Fitting a nanobody to SH3 domain-binding glutamic acid-rich-like protein 3

A helical alanine, offering only a methyl group and its backbone, lies amid the site where this nanobody meets its target, SH3 domain-binding glutamic acid-rich-like protein 3. All structures here are models, and all binding outcomes are predicted from them, not measured.

Target: MSGLRVYSTSVTGSREIKSQQSEVTRILDGKRIQYQLVDISQDNALRDEMRALAGNPKATPPQIVNGDQYCGDYELFVEAVEQNTLQEFLKLA

Starting nanobody: QLQLVESGGGLVQAGGSMRLSCAASRNISDYLVGWHRQAPGKQRELVAKILGSFPLYADSVKGRFTISRDNTKNTVYLQMNSLKVEDTAVYYCAAWESADYDAYWGQGTQVTVSS

Structure prediction before any mutation:
Amino acid sequence: MSGLRVYSTSVTGSREIKSQQSEVTRILDGKRIQYQLVDISQDNALRDEMRALAGNPKATPPQIVNGDQYCGDYELFVEAVEQNTLQEFLKLA
Amino acid sequence: QLQLVESGGGLVQAGGSMRLSCAASRNISDYLVGWHRQAPGKQRELVAKILGSFPLYADSVKGRFTISRDNTKNTVYLQMNSLKVEDTAVYYCAAWESADYDAYWGQGTQVTVSS
Repeated sequence: MSGLRVYSTSVTGSREIKSQQSEVTRILDGKRIQYQLVDISQDNALRDEMRALAGNPKATPPQIVNGDQYCGDYELFVEAVEQNTLQEFLKLA
Repeated sequence: QLQLVESGGGLVQAGGSMRLSCAASRNISDYLVGWHRQAPGKQRELVAKILGSFPLYADSVKGRFTISRDNTKNTVYLQMNSLKVEDTAVYYCAAWESADYDAYWGQGTQVTVSS
């Protein structure tokens, strides 16, 4: 399994966050790309981890990382899909 | 507005240890705080960063350096162990309130590791 992780939250009032994280996982599933889903609602330490990796103390899900390397947020993920550069975006060798 | 002051640098023998401090002029508990370094003729590079209690390290320093914070003193530390000549650089403290704004930077402190 790669070090690919998608940070998400199972507890949010934001329709935007729910929609964005669902779209990311749906696309990854459809392309048969394996990833670990990390639910930050379980622990503030997971939220801090996500924000530290993103380099943004205000970051919200979804956030995509591979190991210790930050890939991007929803907007960059969608752009990578549209530009057919998803493998590079996900840092898959 | 936010001021960061590094201290603790100096000359140390290879294999030795040194602790750097970054004192902030106000509360930085919600900031992403990090140490970067710049060796002569090289680009500035990330060494370590911390948000809340979660640290991240550059591969070159993992297992040797430890970043920590004391929010009661508005201070972030870099404990450097097993120092190598390659660690010689000016070390800068930086703090980010959000990705939308430029970081605040300290003046830097020189670390020189002699063989």

That alanine is target Ala52, and nanobody Lys49 hydrogen-bonds to its backbone. The nanobody's CDR2 loop covers the helix, CDR1 and CDR3 meet the following target loop, Gly55 to Lys58, and framework Lys62 forms a salt bridge with target Asp68. Numbering is sequential along each chain and follows no antibody scheme. Every variant mutates the baseline, the best nanobody so far.

Leu56 in CDR2 rests against target Ala52 and Leu53. What does L56F do?

Result: The variant ranks far lower and is dropped. It has no reliable modeled pose; perhaps the aromatic ring is too bulky here.

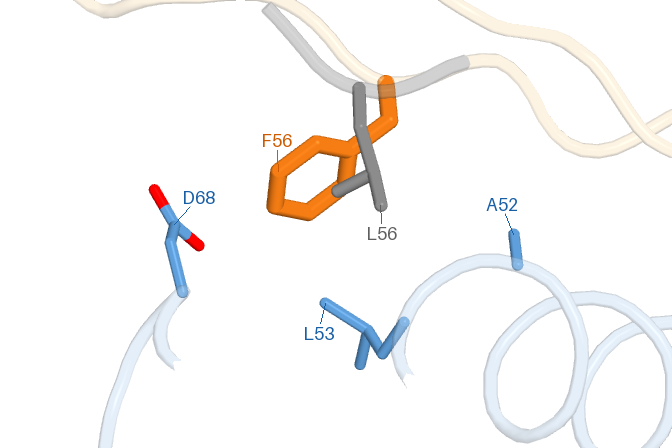
L56F near target Ala52, Leu53 and Asp68, with the old side chain gray, the new one orange and target residues blue. The close-ups each come from a single predicted structure, whose polar contacts are dashed; only those that persist from model to model count as bonds in the text.

In CDR2, Leu51 contacts target Arg51, Ala52 and Pro57, while Ser53 grazes target Asp48. In CDR3, Glu97 skims target Pro57 and Lys58, and Ser98 leans on that lysine. How does L51Y/S53R/E97Y/S98R fare?

Result: It comes out far behind in the prediction, with no dependable placement. Extra bulk, or positive charge near target Arg51 and Lys58, could be responsible, but no mutation can be singled out.

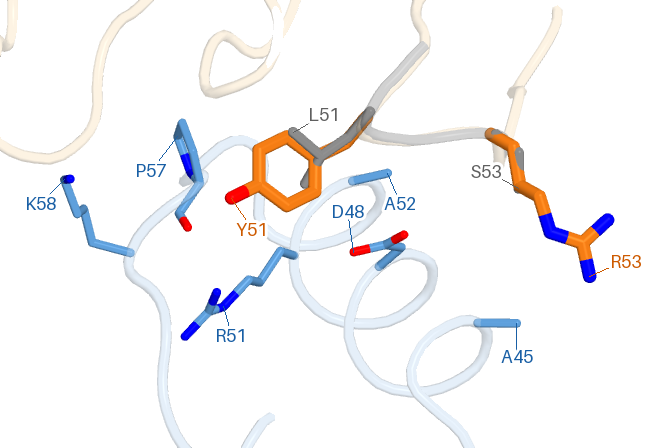
L51Y and S53R with target Asp48, Arg51, Ala52 and Pro57.

Trp96 in CDR3 only brushes target Pro57. What follows from W96L?

Result: The mutation is computed to be favorable and joins the baseline. Leu96 packs against the proline, suggesting that a smaller, branched side chain fits its nonpolar ring more easily.

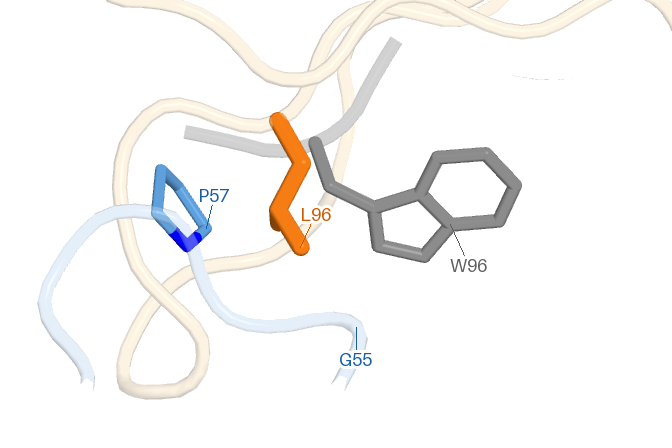
W96L beside target Gly55 and Pro57.

Phe54 in CDR2 lies across target Asp48, Glu49 and Ala52. Where does F54P rank?

Result: It ranks far below the baseline, and its pose is uncertain. Proline removes the broad aromatic face and restricts the backbone, either of which could matter.

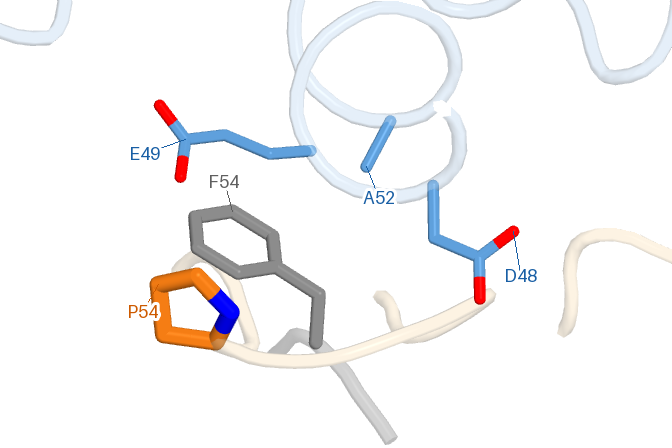
F54P with target Asp48, Glu49 and Ala52.

L56N puts an amide where the nanobody's leucine meets target Ala52 and Leu53. What is the effect?

Result: The change is computed to be strongly unfavorable, and no trustworthy pose emerges. Although close to leucine in size, asparagine is probably too polar for these hydrocarbon neighbors.

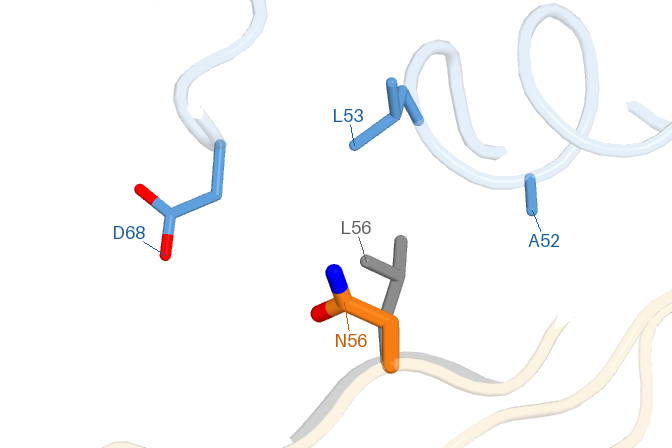
L56N near target Ala52, Leu53 and Asp68.

In this baseline, Leu51 touches target Asp48, Arg51, Ala52 and Pro57. How does L51S compare?

Result: It comes out behind in the prediction, so leucine stays. Ser51 retains only target Ala52, although nanobody Ser53 gains a backbone hydrogen bond to target Asp48. That bond apparently cannot offset exchanging nonpolar packing for a small polar group.

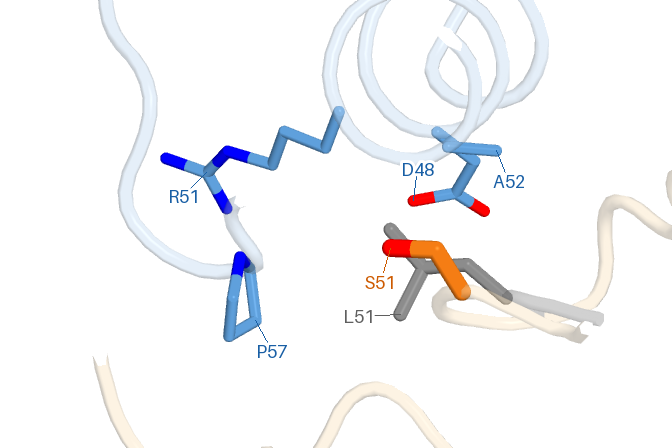
L51S with target Asp48, Arg51, Ala52 and Pro57.

Ser98 in CDR3 sits against target Lys58. What happens with S98D?

Result: This variant ranks higher and becomes the baseline. Asp98 keeps the same contact, and its negative charge plausibly complements the positive lysine.

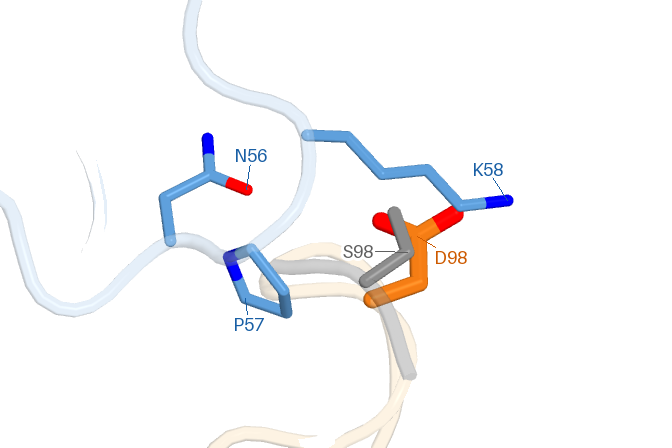
S98D beside target Asn56, Pro57 and Lys58.

Leu32 in CDR1 covers target Gly55 and Pro57. What does L32Q bring?

Result: The prediction puts it far behind, without a well-defined complex. Glycine and proline have no polar side chains, so burying an amide against them likely sacrifices hydrogen bonds with water for little return.

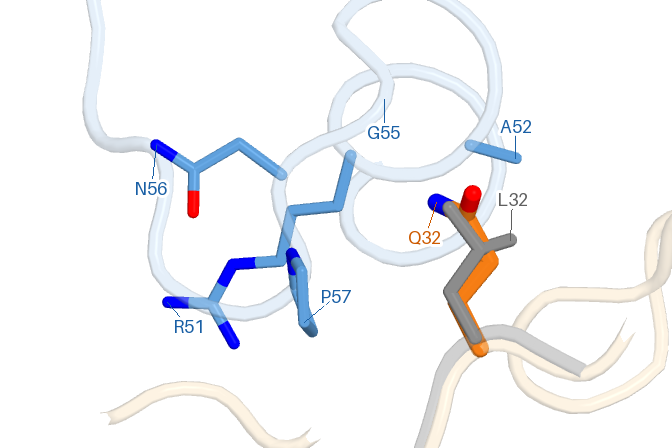
L32Q with target Gly55, Asn56 and Pro57.

Ala99 in CDR3 contacts target Asn56. How does A99V rank?

Result: It is about level with the baseline, which keeps alanine. Valine meets the same asparagine, and its extra methyl groups find no new partner.

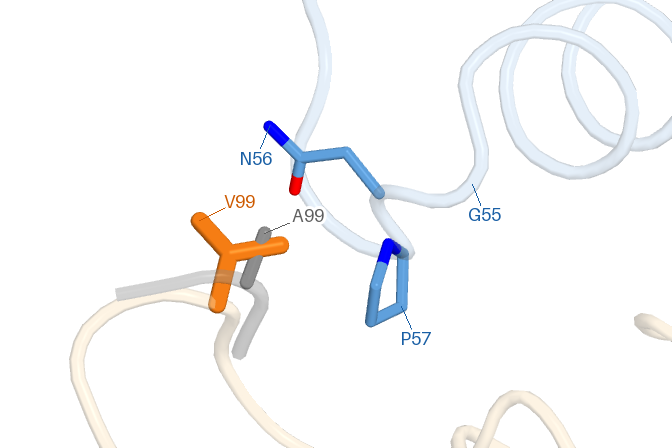
A99V beside target Gly55, Asn56 and Pro57.

F54N replaces the CDR2 ring over target Asp48, Glu49 and Ala52 with a side chain able to hydrogen-bond. What is the outcome?

Result: The variant ranks far lower and cannot be placed reliably. Even acidic residues have nonpolar stems, and the ring may cover these and the alanine in a way asparagine cannot.

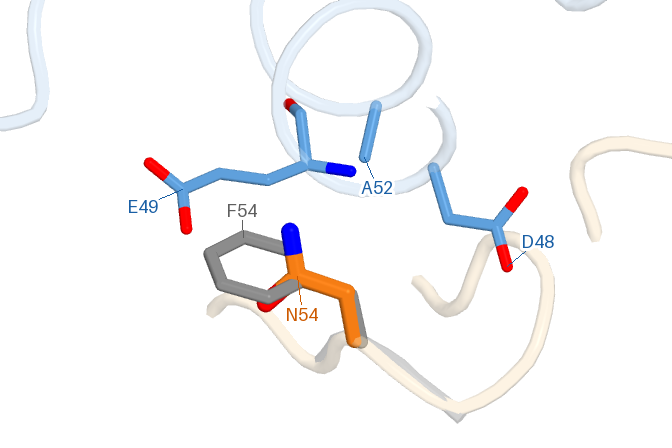
F54N with target Asp48, Glu49 and Ala52.

Gly52 in CDR2 makes only glancing contact with target Asp48. What comes of G52S?

Result: It is computed to be unfavorable, and glycine stays. Ser52 both packs against and hydrogen-bonds to the aspartate, so the contacts do not explain the loss. The loop may need glycine's backbone freedom.

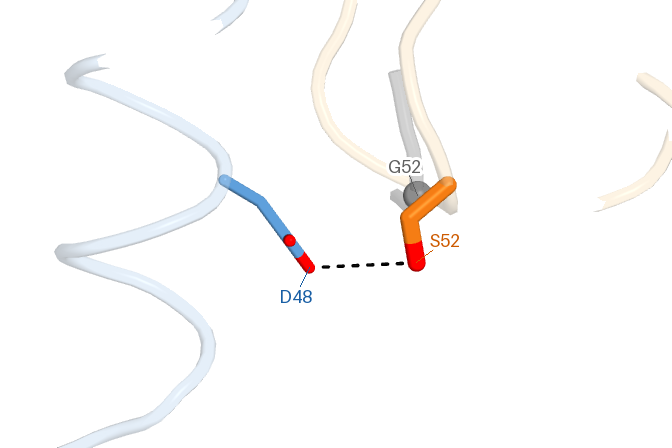
G52S beside target Asp48.

L56I shifts the branch point of the side chain facing target Ala52 and Leu53. How does it fare?

Result: The prediction is essentially unchanged, and the baseline stands. Ile56 keeps both contacts, consistent with a preference for aliphatic groups of this size. Nanobody Asp59 also comes near target Asp68, a potentially repulsive pairing.

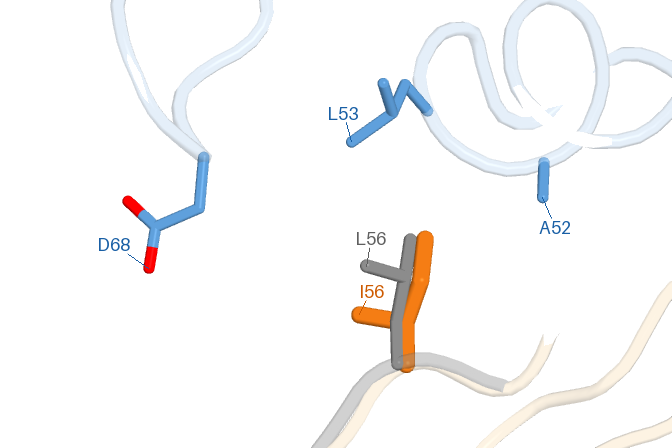
L56I near target Ala52, Leu53 and Asp68.

Nanobody Leu32 meets target Gly55 and Pro57, and nanobody Leu51 spans target Asp48, Arg51, Ala52 and Pro57. What if both change alongside Leu56, on target Ala52 and Leu53, and Ala99, on target Asn56, giving L32I/L51A/L56I/A99V?

Result: The combination comes out ahead in the prediction and is the new baseline. Ile32 adds target Asn56, Ala51 retains only target Arg51 and Ala52, and Ile56 and Val99 keep their partners. Nanobody Ser53 gains a backbone hydrogen bond to target Asp48, while Asp98 loses its packing against target Lys58. That hydrogen bond also appears with L51S, so a small residue there may let CDR2 settle closer. L56I and A99V are each neutral alone, which points toward L32I, L51A or a joint effect without separating them.

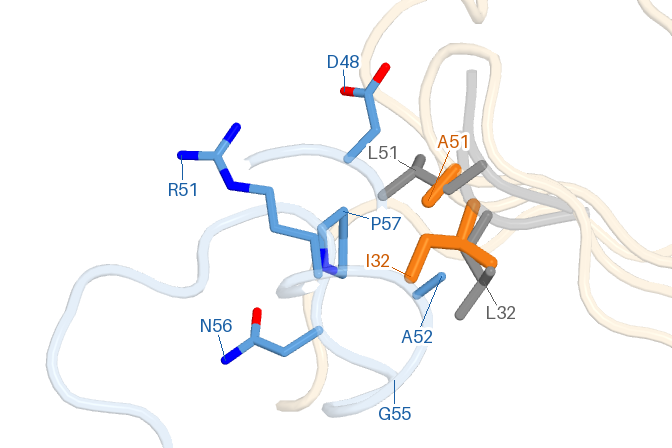
L32I and L51A with target Asp48, Arg51, Ala52 and Gly55 to Pro57.

Asp102 in CDR3 has no consistent contact with the target. What does D102P do?

Result: It is computed to be strongly unfavorable and is discarded. Pro102 makes no lasting contact either, but nanobody Ala51 loses target Arg51. Proline may reshape CDR3 and disturb the interface from a distance.

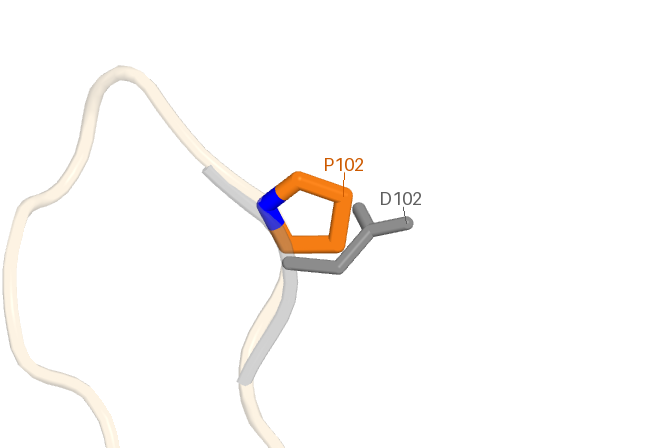
D102P, with no target residue close enough to draw.

Tyr31 in CDR1 lightly touches target Pro57. Where does Y31F land?

Result: It roughly ties with the baseline, so tyrosine remains. The contact stays marginal, suggesting that the hydroxyl contributes little.

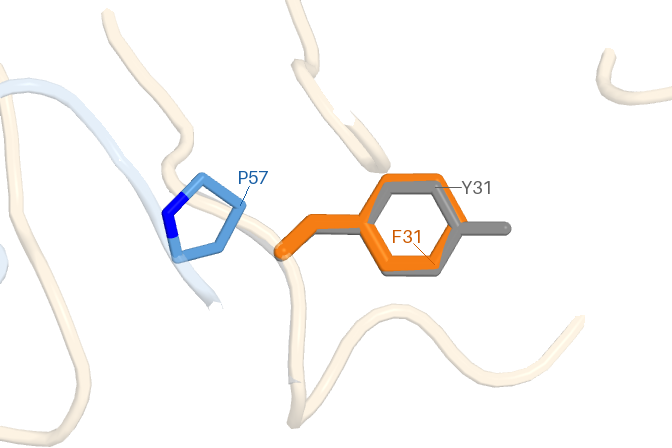
Y31F beside target Pro57.

F54M puts a flexible, nonpolar chain in place of the ring on target Asp48, Glu49 and Ala52. How does it compare?

Result: The variant falls far behind in the prediction, leaving its pose unresolved. Taken with the proline and asparagine variants, this suggests that the flat aromatic shape matters beyond hydrophobicity alone.

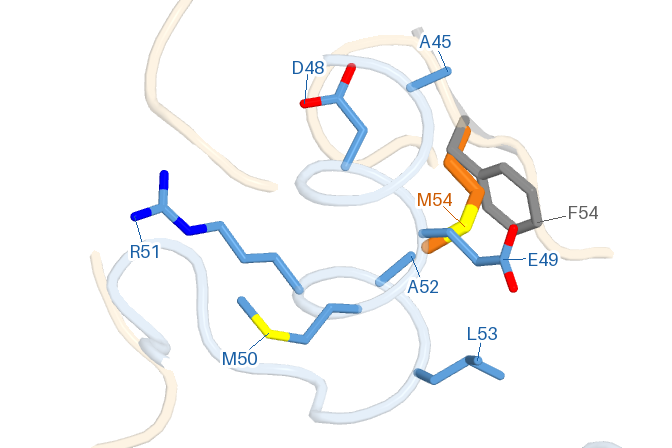
F54M along the target helix, including Asp48, Glu49 and Ala52.

The best design overall carries L32I/L51A/L56I/W96L/S98D/A99V. It ranks far higher than the start, and its confidently modeled interface includes a salt bridge from Asp98 to target Lys58.

Final nanobody: QLQLVESGGGLVQAGGSMRLSCAASRNISDYIVGWHRQAPGKQRELVAKIAGSFPIYADSVKGRFTISRDNTKNTVYLQMNSLKVEDTAVYYCAALEDVDYDAYWGQGTQVTVSS

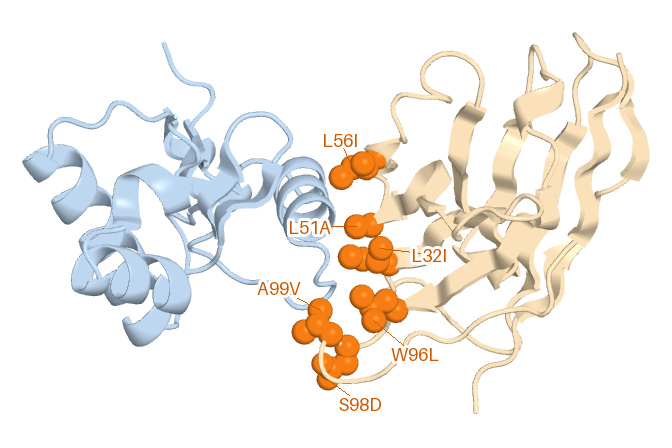
The final complex, with the target pale blue, the nanobody pale orange and side chains that differ from the start as orange spheres.

Along the target helix, the predictions favor a nanobody with aromatic Phe54 and a leucine or isoleucine at position 56, both against target Ala52. Hydrogen bonds from nanobody Lys49 and the Ser53 backbone accompany them, and alanine serves at position 51, at least in combination. Along the target loop, they favor aliphatic side chains at nanobody positions 32 and 96 against target Pro57, and aspartate at 98 near target Lys58. Position 99 accepts alanine or valine.

The predictions argue against proline, asparagine or methionine at nanobody position 54, amides at 32 or 56, and phenylalanine at 56. They also disfavor proline at 102, despite its distance from the target, and serine at 51 or 52, even though each brings a new hydrogen bond.